A protein surface that mixes charged and oily side chains poses a double problem: a partner must cover the nonpolar patches while compensating every polar group it takes out of water. The site studied here, on a GIY-YIG domain-containing protein, was such a surface, spread over helices, a strand and connecting loops. Its partner was an 89-residue minibinder. All structures and changes in binding described here were computational predictions, not experimental observations.

Target sequence: MQKKGFTYILFNKKNGTLYVGVTSDLKKRVLEHKSKIIPGFTKKYNVDKLGYFEELTSIRFAIEREKKLKRLHRCDKIRLIESVNSEWKDLFELMA

Starting binder: MEVLVELTEEQKELLEIGAKKALEAYKKGEPLVKIKDYIFFILRDEDGYIFQFSRREGIRILPFALIEVEDINDLEQAFENFLKDLASQ

Modelled complex:
Amino acid sequence: MQKKGFTYILFNKKNGTLYVGVTSDLKKRVLEHKSKIIPGFTKKYNVDKLGYFEELTSIRFAIEREKKLKRLHRCDKIRLIESVNSEWKDLFELMA
Amino acid sequence: MEVLVELTEEQKELLEIGAKKALEAYKKGEPLVKIKDYIFFILRDEDGYIFQFSRREGIRILPFALIEVEDINDLEQAFENFLKDLASQ
């Protein structure tokens, strides 16, 4: 198991489609979404921009956190994004 | 209620203060509280309210506690119980 985990929200455009996911390697996973090699929802709706993410001390915590984030009302997912990313930038481009 | 990291003394103090401020923010319809480099989110899901206590480092959010409450009026007691449980460890 990886030591850290990440829970994240992807978007395709401001006020567009949101997707909540979990991974042990955030940069790799977002790149996989962008390359469209992951079949399913994010490929179908072109959801490949990173709007928000959380870092947790283990992947197990991140998996449980992902379940909670998925159940949030849409307006609260948007509030999470806007609290740290008010301009709706693709945070992937800001990662080192 | 979930604690996601070992709490510092500052974080314990912020949780006590945060209950009052989160309740005040809820009454005003505000979605969050900021104290120093900490962000307290007031979120809703299918079952009630989630109070997410996080430290912010640039674009990174590092949650350290989550408190779930069905009735917002139980918030202060929920934080008190949480702090008691933590101190007993």
């Amino acid at each position: 198991m990886q030591k850290k985990g990440f829970t994240y929200i992807l978007f395709n455009k401001k006020n567009g489609t949101l997707y909540v996911g979990v991974t042990s390697d955030l940069k790799k996973r977002v790149l996989e979404h962008k390359s469209k090699i992951i079949p399913g929802f994010t490929k179908k709706y072109n959801v490949d921009k990173l709007g928000y993410f959380e870092e947790l001390t283990s992947i197990r915590f991140a998996i449980e956190r992902e379940k909670k984030l998925k159940r949030l009302h849409r307006c609260d997912k948007i509030r999470l994004i806007e609290s740290v990313n008010s301009e709706w930038k693709d945070l992937f481009e800001l990662m080192a | 209620m979930e604690v996601l990291v070992e709490l510092t003394e500052e974080q314990k103090e912020l949780l006590e203060i945060g209950a009052k401020k989160a309740l005040e923010a809820y009454k005003k319809g505000e979605p969050l509280v900021k104290i120093k480099d900490y962000i307290f989110f007031i979120l809703r899901d299918e079952d009630g309210y989630i109070f997410q206590f996080s430290r912010r480092e640039g674009i990174r959010i590092l949650p350290f506690a989550l408190i779930e409450v069905e009735d917002i009026n139980d918030l202060e007691q929920a934080f008190e119980n949480f702090l008691k449980d933590l101190a007993s460890q």

The first round changed Q to Y at binder position 52, a strand site where glutamine hydrogen-bonded to target E54 and R65. Compared with the starting design, the initial running best, this produced looser predicted binding. The tyrosine kept those bonds and added another to target Y52, so the contacts did not explain the loss.

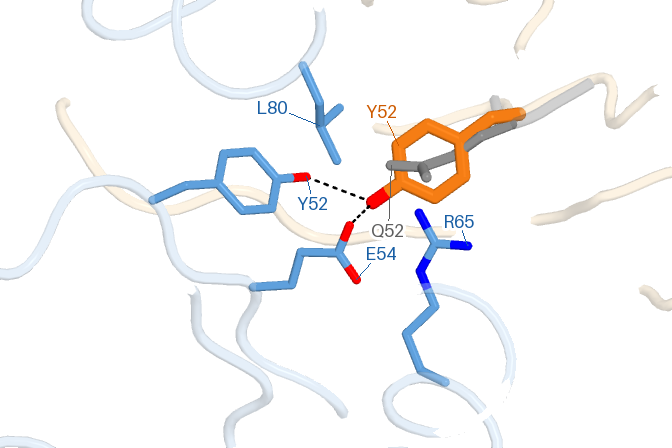
Q to Y at binder position 52 near target Y52, E54, R65 and L80, with the old side chain gray, the new one orange and target residues blue. In every panel, a dashed line is a polar contact in that particular model; some don't hold up in repeat predictions, and the text doesn't count them.

Next came I to Y at position 42, where the binder's isoleucine only grazed target D76 and R79. The computed result was a loss relative to the running best. The tyrosine's backbone bonded to target R79, but binder P31 lost its contact with that arginine, and binder R44 its backbone bond to target D76. The ring may have unsettled its neighbours.

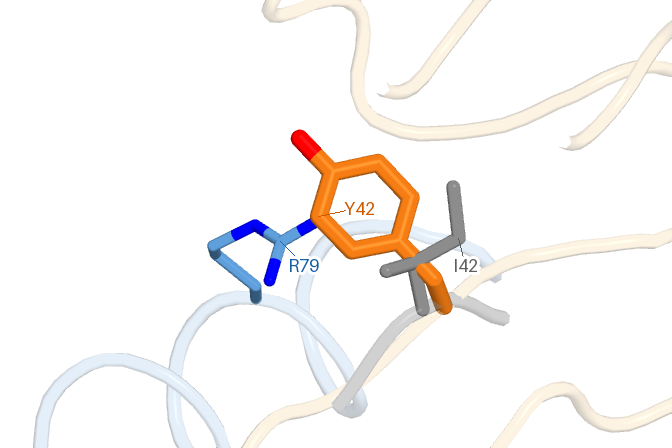
I to Y at binder position 42, beside target R79.

The following round paired L to G at position 32, which lay against target S83, with Q to R at position 52, the partner of target E54 and R65. The prediction was far worse, and the binder could not be placed reliably on the target. Glycine may have loosened the loop, or arginine may have repelled target R65; the effects could not be separated.

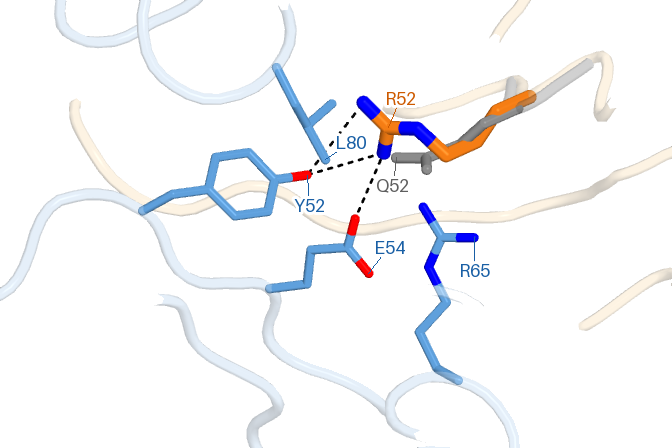
Q to R at binder position 52, with target Y52, E54, R65 and L80.

L to Y at position 32, against target S83, was then combined with E to D at position 68, which formed a salt bridge with target K68. The pair seemed to help predicted binding and became the running best. Both contacts persisted, while binder I50 reached target K68 and the backbones of binder P31 and I42 bonded to target R79. The interface may have settled more snugly, though neither substitution could be credited alone.

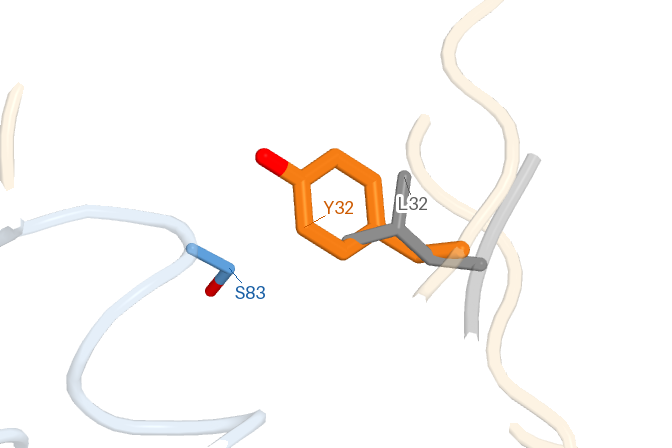
L to Y at binder position 32, beside target S83.

Y to K at position 32 replaced the ring now resting on target S83. This variant's modelled affinity was lower than that of the running best. Lysine scarcely reached the serine, suggesting that a broad ring covered this spot better than a flexible, charged chain.

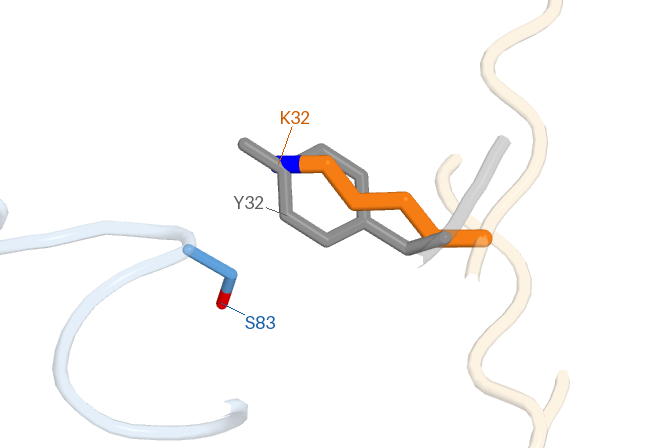
Y to K at binder position 32, beside target S83.

D to S at position 45 altered a binder loop residue lying against target R71 and L72. It was a predicted gain for binding and was carried forward. Serine touched only L72, and binder D47 now lay against target R71, its salt-bridge partner. A small, neutral, polar residue probably suited a loop that already carried the adjacent acids E46 and D47.

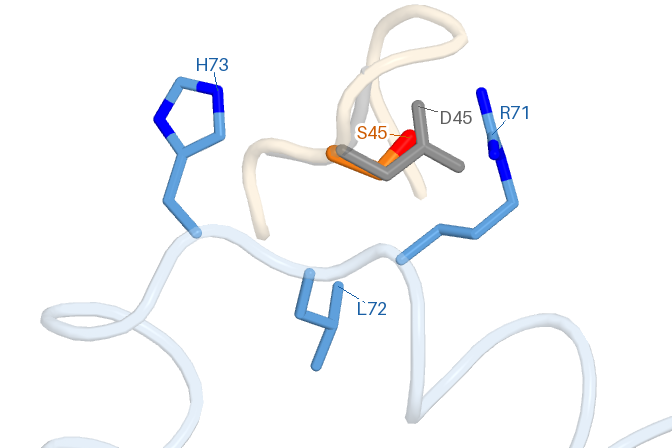
D to S at binder position 45, with target R71, L72 and H73.

The next round joined I to Y at position 42, whose backbone bonded to target R79, with S to A at position 45, which touched target L72. Together they produced looser computed binding than the running best. The backbone bond survived, and alanine touched both target R71 and L72. The tyrosine had already been unfavourable alone, so the cost of removing the serine hydroxyl remained uncertain.

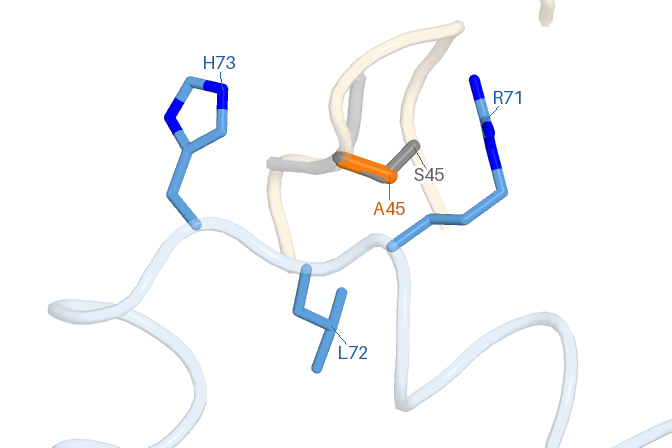
S to A at binder position 45, with target R71, L72 and H73.

R to K at position 44 was tried with S to D at position 45, next to target L72. The arginine had lain against target H73, paired backbones with it, and held target D76 by a salt bridge and a hydrogen bond. Modelling returned a large loss relative to the running best. Lysine kept only the bond from its backbone to D76, and binder D47 no longer lay against target R71. Positive charge alone apparently could not reproduce arginine's contacts, although the aspartate may have shared the blame.

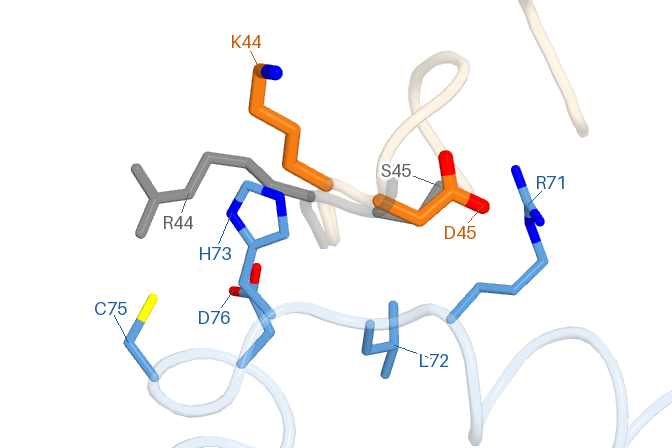
R to K at binder position 44 and S to D at 45, with target R71, L72, H73, C75 and D76.

For S to V at position 45, again at the contact with target L72, the predicted verdict was worse. Valine touched target R71 as well as L72, while binder D47 lost its close fit against R71. The branched side chain may have intruded much as aspartate had.

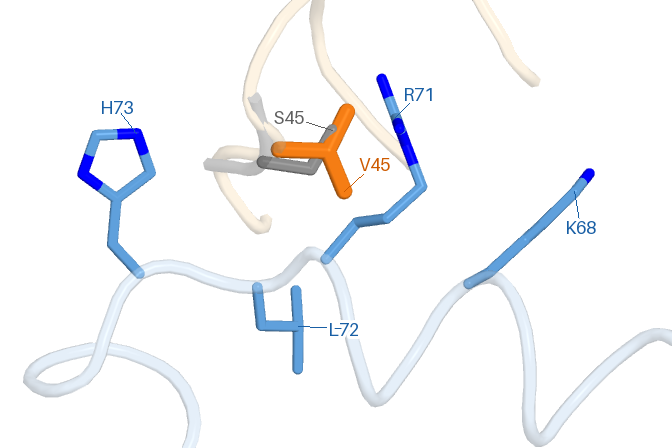
S to V at binder position 45, with target K68, R71, L72 and H73.

F to I at position 79 changed a binder helix residue with no lasting target contact. In the model it seemed to help binding, and it joined the running best. Isoleucine also stayed clear of the target, but binder P31, R60 and P63 gained packing against target R79, E55 and L56, respectively. The benefit was presumably indirect, perhaps through an adjustment within the binder's fold.

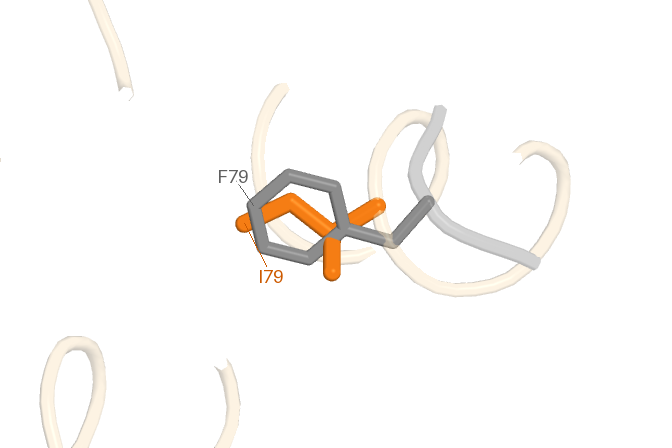
F to I at binder position 79, with no target residue near enough to show.

I to L at position 39 exchanged isomers at a strand site that brushed target S83 and V84. Predicted affinity was about the same, and the running best was retained. Leucine made equally light contact. Hydrogen bonds from binder K34 to target S83 and from binder Q52 to target E54 disappeared, apparently at little net cost.

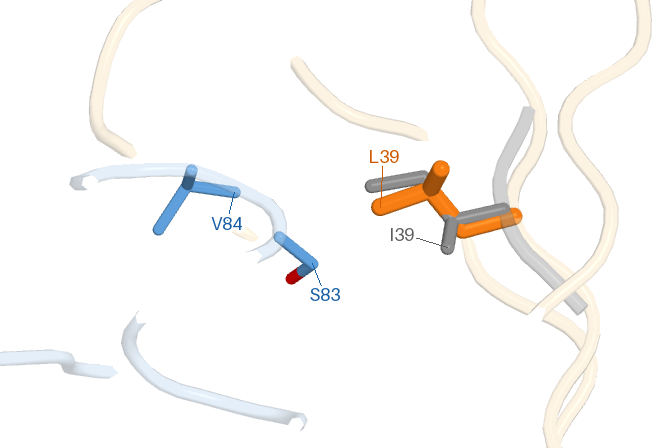
I to L at binder position 39, with target S83 and V84.

D to E at position 71 lengthened a binder loop residue that made no persistent contact with the target. It was essentially binding-neutral in the calculation and was not kept. Glutamate preserved the charge and likewise found no partner.

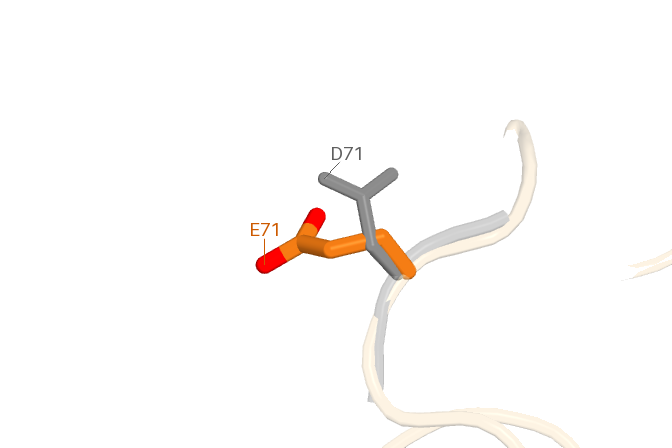
D to E at binder position 71, with no target residue close enough to draw.

G to Y at position 29, which skimmed target R79, accompanied I to Y at position 61, which nestled against target Y52, E54 and V84 and paired backbones with E55. The combination produced looser predicted binding than the running best. Binder Y29 made no stable contact. Binder Y61 added hydrogen bonds to target F53 and S83 but left E54, and binder K34 lost its bond to S83. The new bonds may not have repaid the disturbed fit, though either tyrosine could have been responsible.

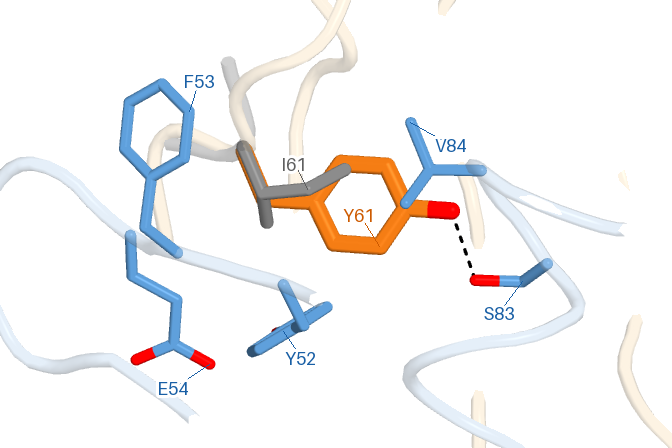
I to Y at binder position 61, with target Y52, F53, E54, S83 and V84.

I to V at position 42 trimmed a residue that now only brushed target D76 and R79. The computed result was near parity with the running best, which stayed in place. Valine's backbone bonded to R79. Unlike tyrosine, it preserved the compact, beta-branched shape that this strand position seemed to prefer.

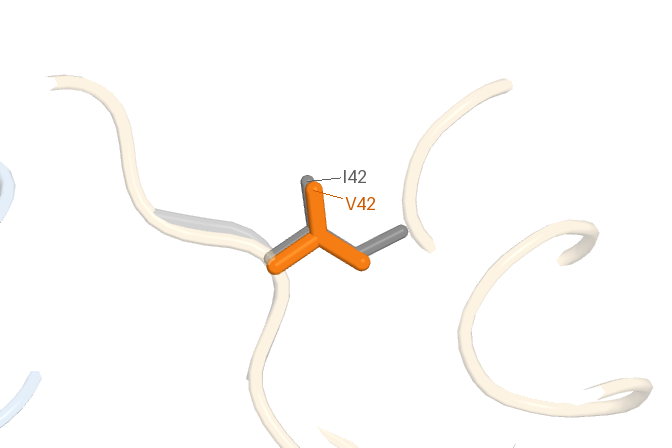
I to V at binder position 42, with no target residue near enough to show.

R to S at position 44, the partner of target H73 and D76, was coupled with I to Y at position 61, seated against target Y52, E54 and V84. The prediction came out worse. Serine hydrogen-bonded to H73 and D76 but could not supply the salt bridge, and tyrosine again traded packing on E54 for hydrogen bonds. Either exchange might have caused the decline.

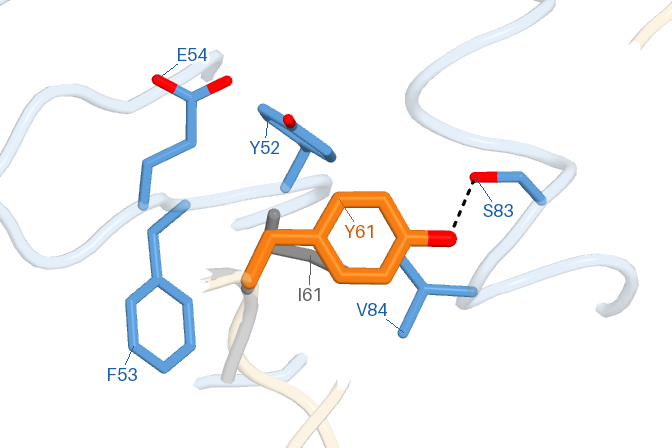
I to Y at binder position 61, among target Y52, F53, E54, S83 and V84.

L to P at position 43 replaced a strand residue that rested on target L72, D76 and L80. It seemed to hurt predicted binding severely. Proline no longer reached L80, and binder F41 shifted from target S83 towards R79. With its constrained ring and no amide hydrogen, proline probably distorted the strand.

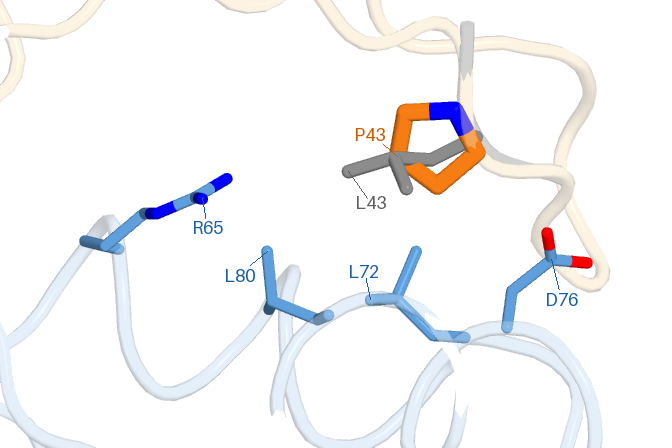
L to P at binder position 43, with target R65, L72, D76 and L80.

S to D at position 45, beside target L72, was then made alone. The variant's expected affinity was lower than that of the running best. Aspartate regained contact with target R71 and added a backbone bond to target H73, but binder D47 again lost its packing on R71. The decline was smaller than when lysine had also occupied position 44, suggesting that lysine had carried its own cost, although the backgrounds differed at binder position 79.

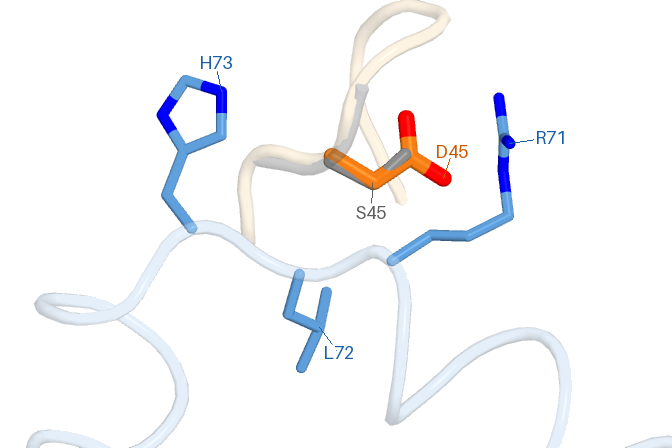
S to D at binder position 45, with target R71, L72 and H73.

D to W at position 47 replaced a loop residue that lay against target R71 and formed a salt bridge with it. This was a predicted loss for binding. Tryptophan still rested on the arginine, but its larger surface apparently could not make up for the missing charge pair.

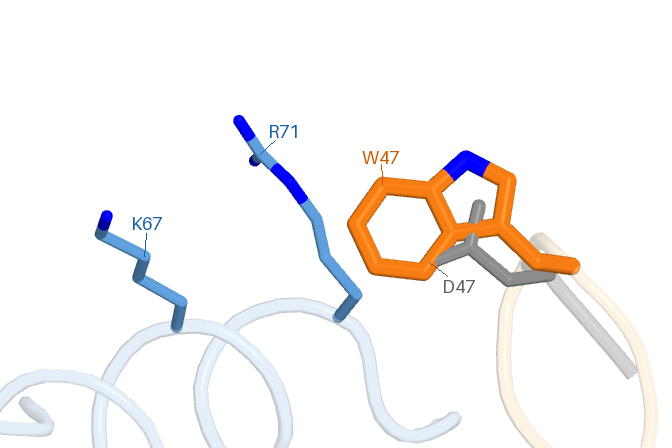
D to W at binder position 47, with target K67 and R71.

L to Q at position 43 put a polar side chain where leucine met target L72, D76 and L80. It produced roughly equivalent modelled binding and was not adopted. Glutamine kept contact with both leucines and hydrogen-bonded to target R65. The position seemed to need reach and an ordinary backbone more than a purely oily side chain.

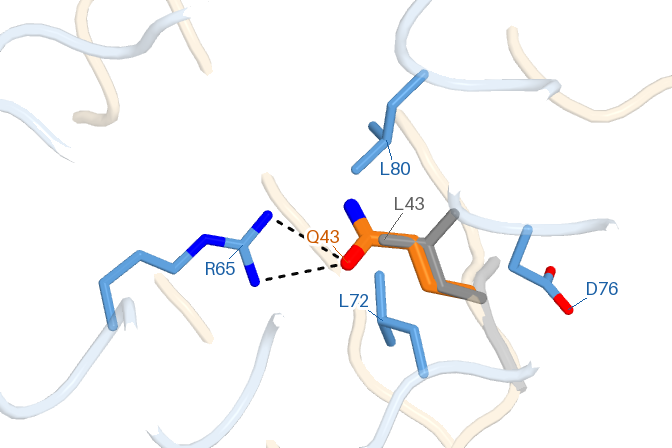
L to Q at binder position 43, with target R65, L72, D76 and L80.

The best design overall carried L to Y at position 32, D to S at 45, E to D at 68 and F to I at 79. It was predicted to bind far better than the starting design, with a confidently modelled interface.

Final binder: MEVLVELTEEQKELLEIGAKKALEAYKKGEPYVKIKDYIFFILRSEDGYIFQFSRREGIRILPFALIDVEDINDLEQAIENFLKDLASQ

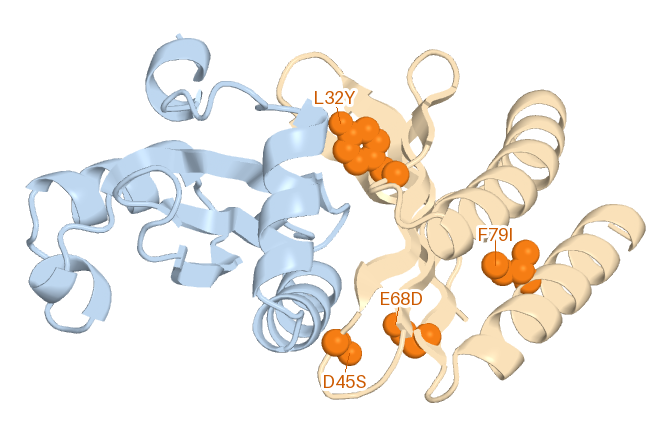
The final complex, with the target pale blue, the binder pale orange and side chains that differ from the start as orange spheres.

Taken together, the predictions favoured a binder that answered the target's charges: arginine at position 44 for target D76 and H73, acids at 46 and 47 for target R71, and a small, polar serine between them at 45. The favoured design also paired binder R60 with target E55 and an acid at 68 with target K68, while glutamine at 52 bonded to target E54 and R65. Packing came from an aromatic ring at 32 over target S83, from binder F41 and a leucine or glutamine at 43 over target L80, and from nonpolar binder I59, I61 and P63 along the target's strand. Away from the interface, isoleucine was preferred to phenylalanine at 79.

The predictions disfavoured proline at binder position 43, lysine at 32, tyrosine at 42 or 52, aspartate or valine at 45, and tryptophan at 47. Replacing binder R44 or I61, or putting glycine at 32 and arginine at 52, also fared poorly, though only in paired substitutions. Extra hydrogen bonds did not by themselves improve predicted binding.